Nanobody variants against a bacterial dTTP/UTP pyrophosphatase

The starting design is a 117-residue nanobody modelled against a largely helical face of a bacterial dTTP/UTP pyrophosphatase. All structures and binding outcomes here are computed predictions, not laboratory measurements.

Target: MRPRLILASASPRRVALLRQLGLRFLIKPAQVAELTSSHLTPRELARFNAWRKAWAVAQAYPDALVLGADTVVCLGRKLFGKPSSLAQARRMLAQLQGRTHEVITGVCLVHLRERRHKTFAVSTRVTFRRLGPMQIRAYLQRVNPLDKAGAYAIQENGHEIIARIAGSFSNVVGLPLERLRQELAAWGIALPPKPRRSKATLTLPSSTTDRLAAPTREAGRRQKTLAKRFSRTSS

Starting design: QWQLVESGGGLVQAGGSLRLSCTASGFSISPYLMGWYRQTAGNEREWVAFINVGGYTLYADSVKGRFTISRDNAKNTVYLQMNSLKPEDTAVYYCAAESEASLKFSWGQGTPVTVSS

Predicted complex (target, then binder):
């Protein structure tokens, strides 16, 4: 009998990502303050905060598998947290534009009754397009930056600001699904088979009907469907 | 009033072992996250290990599998068992306690460890 899965996060992005794996789970947000420390690297900080969140929730659900997560955005050792204002958001994007930064997600899996846990981190390198002040302000009119590390979300108009990524796309959104599939399997969680890349879908590329060239908005919101149609996983 | 006192450091050859202790006075460690850090000359302190109130541990990648953090709340003491020591482990080792009320770590004075090749 596999344990009940609990996501220790209120993030709508993480909820959506776990659902993409075809899993049933409960949502139990952790009630812990996120900590920062100059003594931890960004990778260590992401693991530490994920560990604190998972452990806090696991205390109430000792027979469940609890998943905690934390995502940091950094240039080297400089952290880009959630901006406190639109002015700060503009400054963050001005520092990130035209450069390559890292998005690091720490993940902790805990089963308290079995006294078993695993904590890991996944890094994705993200390269921004060159952006002037006008483009940054236009982006911020369409995307609320205040709940997002680094003042951006790749799944919300990401094509406007991001030139390329190296690594896991879902990791930038909030959970490294490729690595997470492997780890959940090791915990005895049966995952649905990844769908085979089948024939063409009714997606936009084969038809110009939806050239979307007109709108510059949420065309990137389609990422969720893109992730499903070709999911050939290495695990 | 709050004090953390580290002990157990010294000189050891590579491959050897040491056990560090950190005893608290003026407060109980029971409700706190306890940790070890280390610092080499000219560098910032780096994290080594944490142990929470439930006994769950987290380690830096550089020490995982070689070091073990533990706590004995009845003795108000935290330990770091260091095995398979390498010259790179040479540092001053600091014990720390996290307090949500203070929003920062309280530090001990440190205990030096030297690992000779």
């Amino acid at each position: 009998m596999r344990p009940r899965l609990i996501l220790a996060s209120a993030s709508p992005r993480r909820v959506a990502l776990l659902r993409q794996l075809g899993l049933r789970f409960l949502i139990k947000p952790a009630q812990v303050a996120e900590l920062t420390s100059s003594h931890l690297t960004p990778r260590e900080l992401a693991r530490f905060n994920a560990w604190r969140k998972a452990w806090a929730v696991a205390q109430a659900y000792p027979d469940a598998l609890v998943l905690g997560a934390d995502t940091v955005v950094c240039l080297g050792r400089k952290l880009f947290g959630k901006p406190s204002s639109l002015a700060q958001a503009r400054r963050m994007l001005a520092q990130l534009q035209g450069r390559t930064h890292e998005v690091i997600t720490g993940v902790c899996l805990v089963h308290l009754r079995e006294r078993r846990h695993k904590t890991f981190a996944v890094s994705t390198r993200v390269t921004f397009r060159r952006l002037g002040p006008m483009q940054i302000r236009a982006y911020l009119q369409r995307v609320n930056p205040l709940d997002k590390a680094g003042a951006y979300a790749i799944q919300e108009n990401g094509h406007e600001i991001i030139a390329r990524i190296a690594g896991s796309f879902s990791n930038v959104v909030g959970l490294p699904l490729e690595r997470l599939r492997q780890e959940l399997a090791a915990w005895g969680i049966a995952l649905p088979p990844k769908p085979r890349r089948s024939k063409a879908t009714l997606t936009l590329p084969s038809s110009t009907t939806d050239r979307l060239a007109a709108p510059t908005r949420e065309a990137g919101r389609r990422q969720k469907t893109l992730a499903k149609r070709f999911s050939r996983t290495s695990s | 009033q709050w004090q953390l006192v580290e002990s157990g450091g010294g000189l050891v050859q590579a491959g050897g072992s040491l056990r560090l202790s950190c005893t608290a006075s003026g407060f109980s460690i029971s409700p706190y996250l306890m940790g070890w850090y280390r610092q080499t000359a000219g560098n910032e302190r780096e994290w080594v290990a944490f142990i929470n109130v439930g006994g769950y541990t987290l380690y830096a990648d550089s020490v995982k599998g070689r070091f073990t953090i533990s706590r004995d709340n009845a003795k108000n003491t935290v330990y770091l068992q260091m095995n398979s020591l390498k010259p790179e482990d040479t540092a001053v080792y600091y014990c720390a306690a996290e307090s949500e009320a203070s929003l920062k770590f309280s530090w001990g004075q440190g205990t030096p460890v030297t690992v000779s090749s």

Numbering runs sequentially along each chain, not by an antibody scheme. Binder L33 in CDR1, with F50 and L58 in CDR2, rests against the target's aromatic F48 and W51. Binder N52 meets target W51 and W55, while binder Y56 covers target W55, V110, L112 and H117. Framework residues Y37, W47 and W107 gather around the target's H39 loop. Each step mutates the best design so far, called the template.

Step 1. Suppose someone swaps in N52->M. Is that an upgrade for binding?

Result: No, a large predicted downgrade. Asparagine sits against target W51 and W55, whereas the methionine variant cannot be placed reliably. The longer side chain may not fit beside these rings.

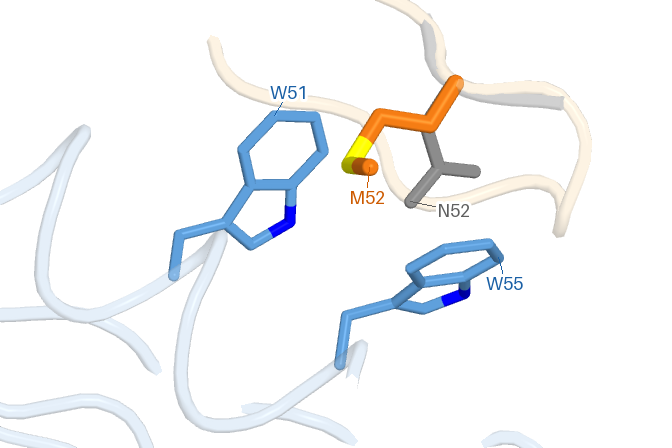
N52->M is overlaid on the template's pose by target W51 and W55, with the old side chain gray, the new orange and target residues blue. The close-ups each come from a single predicted structure, whose polar contacts are dashed; the text follows the consensus of the predictions, so the two can differ.

Step 2. How does F105->E change binding?

Result: It severely erodes predicted binding. This CDR3 phenylalanine only grazes target S37, yet with glutamate no convincing complex emerges. So light a contact does not explain the loss.

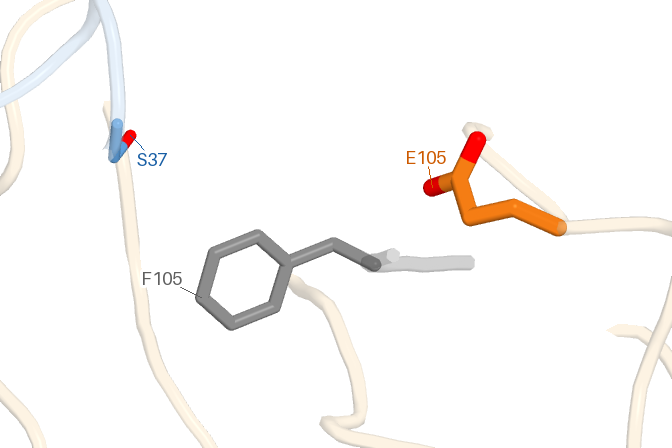
F105->E is overlaid on the template's pose near target S37.

Step 3. Does the L58->V variant lose affinity?

Result: Yes, much predicted affinity is lost. Leucine reaches target F48, W51 and T119, while valine leaves the binder's position uncertain. Valine is also hydrophobic, but is probably too short to span this patch.

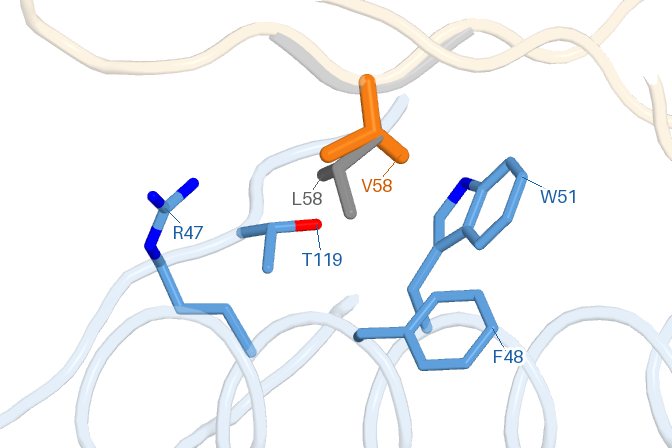
L58->V is overlaid on the template's pose among target R47, F48, W51 and T119.

Step 4. Does L33->W leave the target bound more firmly than the template does?

Result: No, far less firmly in the prediction. Leucine fits against target F48 and W51, but the variant has no dependable pose. Tryptophan's bulk plausibly crowds those rings.

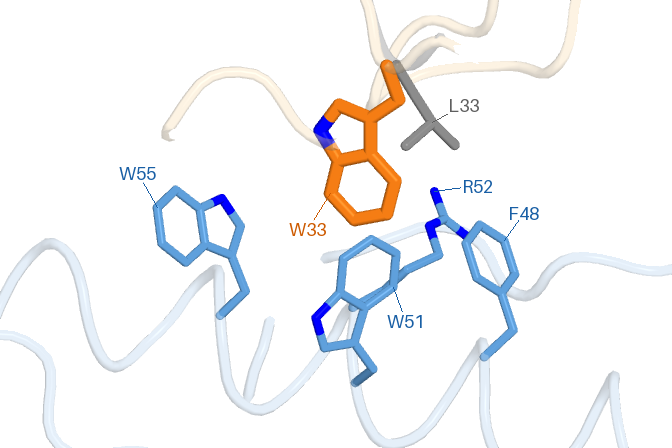
L33->W is shown with target F48, W51, R52 and W55.

Step 5. What happens to binding if T57->G is introduced?

Result: Predicted binding increases, and this becomes the template. Before and after, this CDR2 position only brushes target W51 and H117, and binder Y56 loses its contact with target V110. The contacts do not explain the gain, though glycine's flexibility may ease the loop's shape.

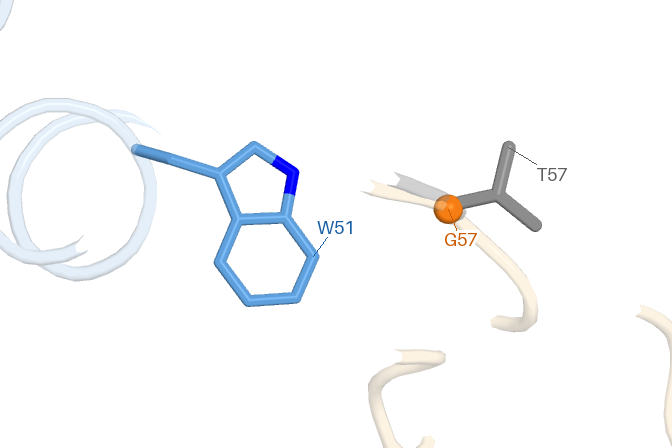
T57->G is shown beside target W51.

Step 6. With N52->V/G54->Y, would the binder hold on more firmly?

Result: No, its modelled hold is far weaker. In the template, N52 lies against target W51 and W55, and binder G54 skims the latter. The variant finds no reliable placement. Either a branched hydrophobe or a large ring could disturb CDR2, and their effects cannot be separated.

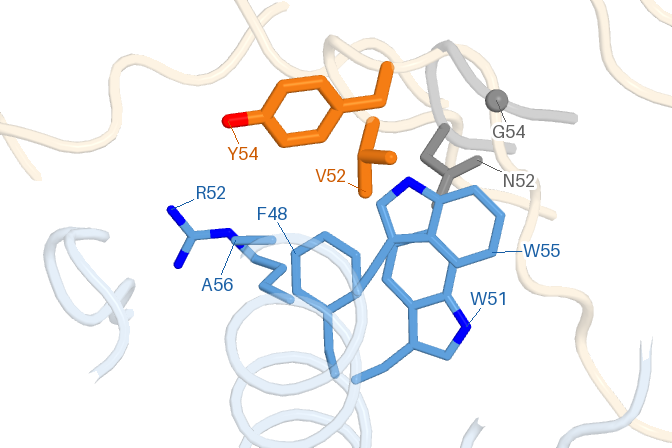
N52->V/G54->Y is shown with target F48, W51, R52, W55 and A56.

Step 7. Suppose L33->I is swapped in. Is that an upgrade?

Result: No, the prediction is more of a wash, and the template stays. Isoleucine keeps target F48 and W51 and adds R52, while binder Y56 and L58 pick up target R115 and R47, respectively. However, binder R45 and W47 lose backbone hydrogen bonds to target H39, and binder L103 leaves target L35. These changes may offset one another.

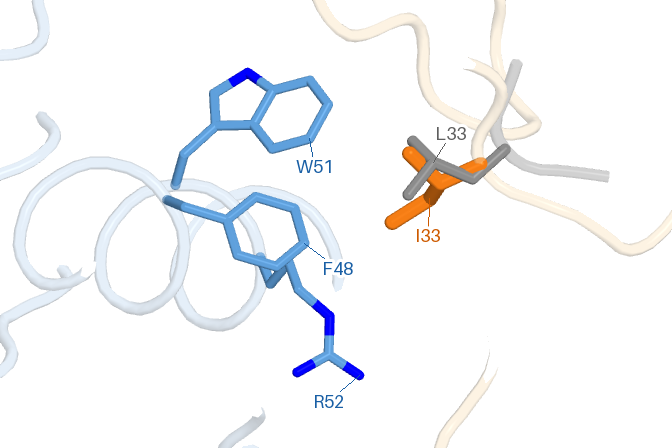
L33->I is shown with target F48, W51 and R52.

Step 8. Briefly, how does F50->L change binding?

Result: It sharply erodes predicted binding. Phenylalanine bridges target L40, F48 and W51. Leucine no longer reaches target L40, although binder R45 gains packing against target H39. The broad ring seems necessary to fill the space between the target's loop and helix.

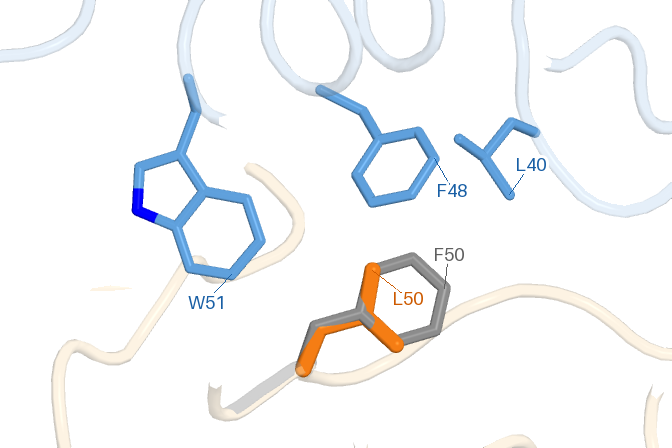
F50->L is shown with target L40, F48 and W51.

Step 9. Does N52->M cost affinity now that the template carries G57?

Result: Yes, predicted affinity again falls steeply. The packing against target W51 and W55 gives way to an uncertain pose, so glycine at binder position 57 apparently does not help methionine fit.

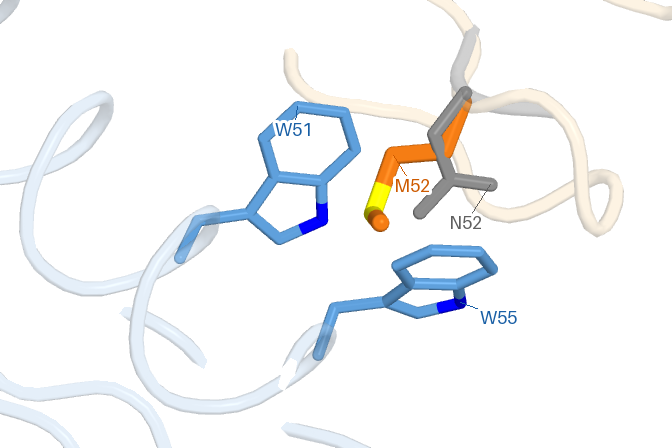
N52->M is overlaid on the template's pose beside target W51 and W55.

Step 10. Does N52->P leave the target more firmly bound?

Result: No, far less firmly, as modelled. Proline still touches target W51 and W55, but binder W47 loses its backbone hydrogen bond to target H39, and binder K64 approaches the likewise positive target R47. Proline's rigid ring and missing amide may distort CDR2, with charge repulsion perhaps adding to the cost.

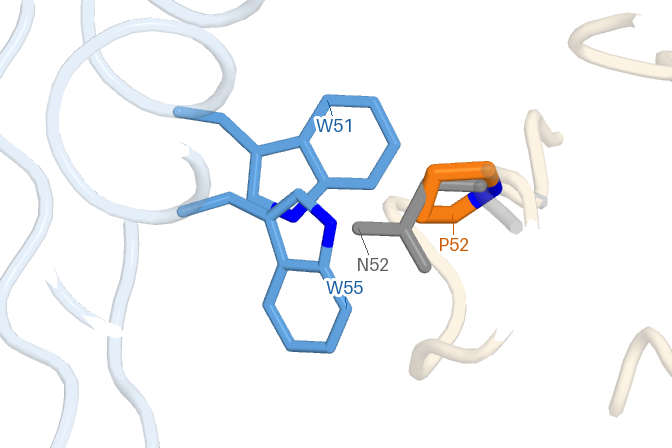
N52->P is shown with target W51 and W55.

Step 11. What happens to binding on introducing N52->F/L103->R?

Result: Predicted binding decreases greatly. In the template, N52 meets target W51 and W55, and L103 in CDR3 meets target L35. The variant has no trustworthy pose. Earlier steps cast suspicion on position 52, but neither mutation is tested alone.

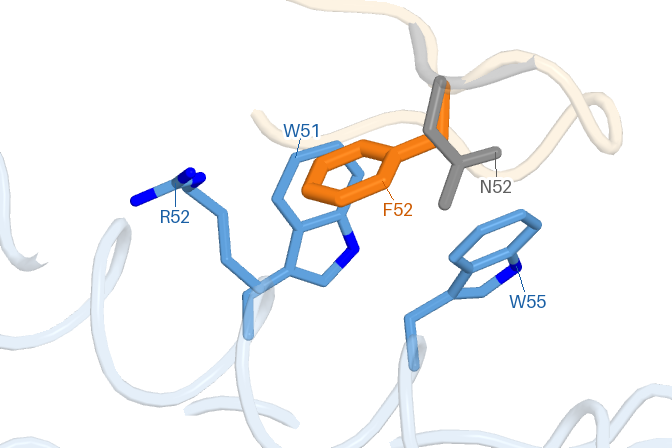
N52->F is overlaid on the template's pose near target W51, R52 and W55.

Step 12. Given E98->F, would the binder hold the target more firmly?

Result: Yes, more firmly by prediction, and F98 joins the template. This CDR3 glutamate has no consistent partner, whereas phenylalanine nestles against target L35, F48 and R52, probably extending the hydrophobic interface. Binder L58 gains target R47, and binder L103 shifts from target L35 to A33. The gain comes despite binder R45 and W47 losing their backbone hydrogen bonds to target H39.

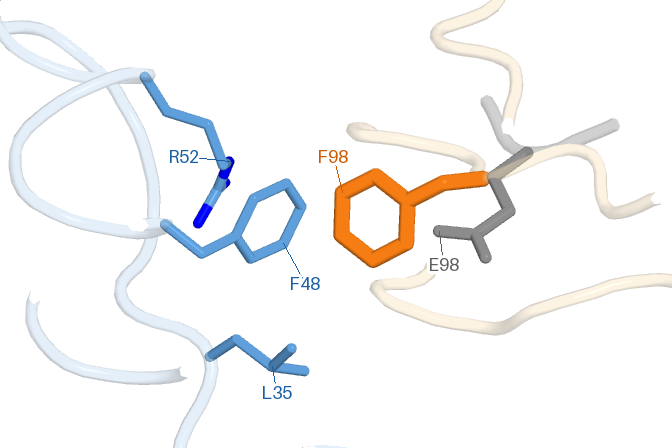
E98->F is shown with target L35, F48 and R52.

Step 13. Suppose someone makes L33->I/G54->L. Is that an upgrade?

Result: Yes, a predicted upgrade, and both mutations carry forward. Isoleucine adds target R52 to F48 and W51. Where glycine has no lasting contact, leucine lies against target W55, Q59 and L112. Since L33->I alone is neutral on an earlier template, this largely nonpolar packing by L54 is the likelier cause, though it is not isolated.

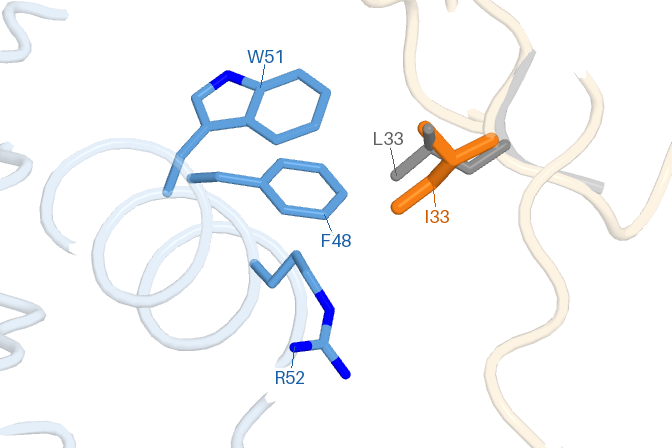
L33->I is shown beside target F48, W51 and R52.

Step 14. In short, how does I51->L change binding?

Result: It leaves predicted binding about as is, and the template keeps I51. Either side chain at this CDR2 position hardly reaches target W51, which may be why the swap matters little.

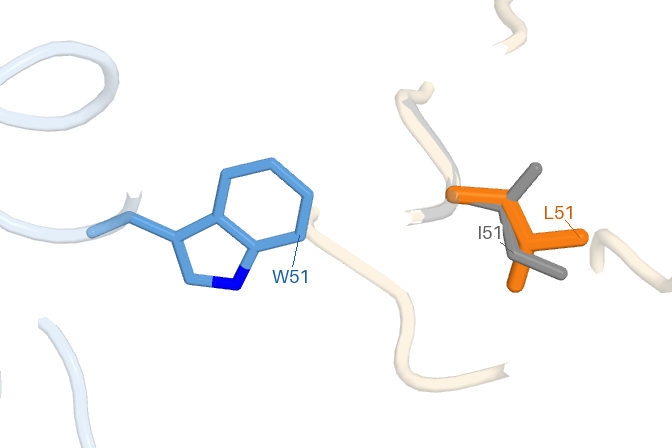
I51->L is shown near target W51.

Step 15. Does the I33->T variant lose affinity?

Result: No, predicted affinity is roughly preserved, and the template is unchanged. Threonine keeps target W51 but gives up F48 and R52. Binder F98 also covers those residues, perhaps making a smaller side chain affordable.

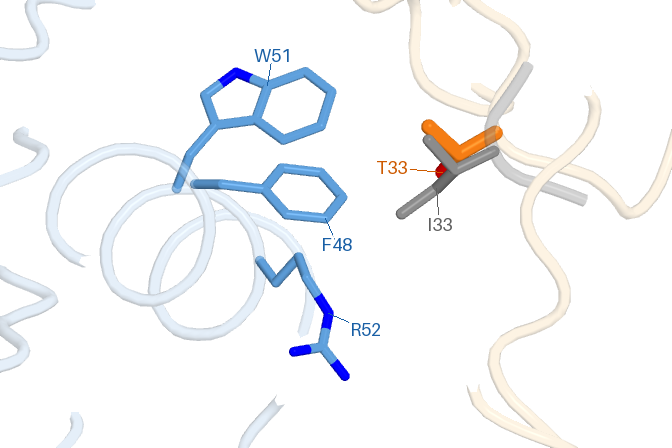
I33->T is shown with target F48, W51 and R52.

Step 16. Does L54->Q/L103->W leave the target bound more firmly?

Result: No, less firmly in the prediction, so neither is kept. Glutamine retains target Q59 but loses W55 and L112. Tryptophan spreads from target A33 onto E34 and L35, binder F105 gains target H39, and binder F98 loses target R52. Lost hydrophobic packing at position 54 may outweigh the additions, but either mutation could be responsible.

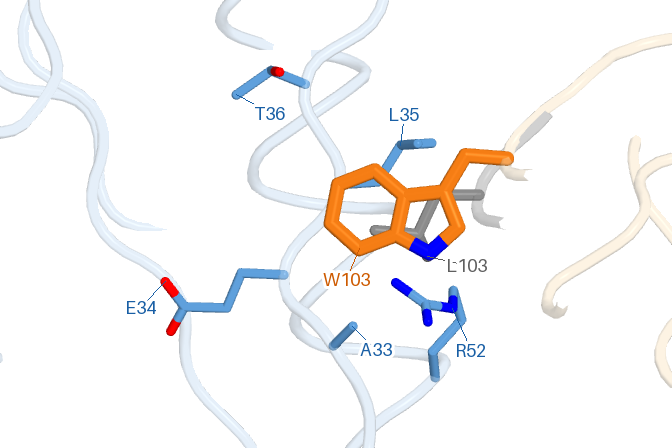
L103->W is shown with target A33, E34, L35, T36 and R52.

The best design overall carries L33->I/G54->L/T57->G/E98->F. It has a confidently modelled interface and is predicted to bind far better than the start.

Final design: QWQLVESGGGLVQAGGSLRLSCTASGFSISPYIMGWYRQTAGNEREWVAFINVLGYGLYADSVKGRFTISRDNAKNTVYLQMNSLKPEDTAVYYCAAFSEASLKFSWGQGTPVTVSS

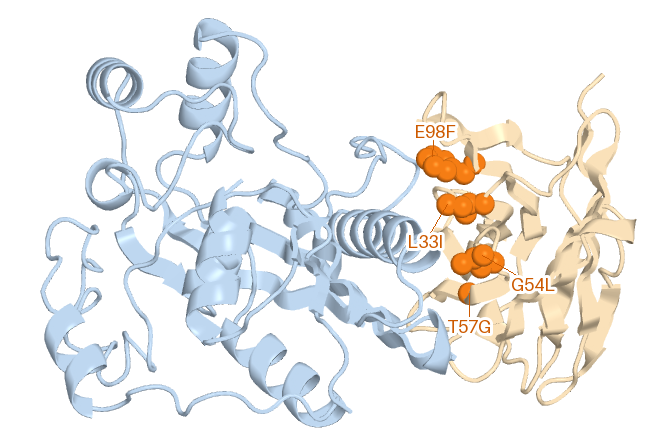
The whole final complex shows the target in pale blue and the binder in pale orange, with side chains that differ from the start as orange spheres.

The predictions favor a binder that covers target F48, W51 and W55 with well-fitted hydrophobic side chains: aromatic F50 and F98, leucine at 58 and probably at 54, with Y56 alongside. They also favor compact, polar asparagine at binder position 52, glycine at 57 and a modest size at 33, where leucine, isoleucine and threonine each serve in the settings tried. Around this core, binder E44, D61 and E100 form modelled salt bridges with target R77, R43 and R52, respectively, though no step tests them. The predictions argue against tryptophan at binder position 33, smaller side chains at 50 or 58, methionine or proline at 52, and glutamate in place of F105.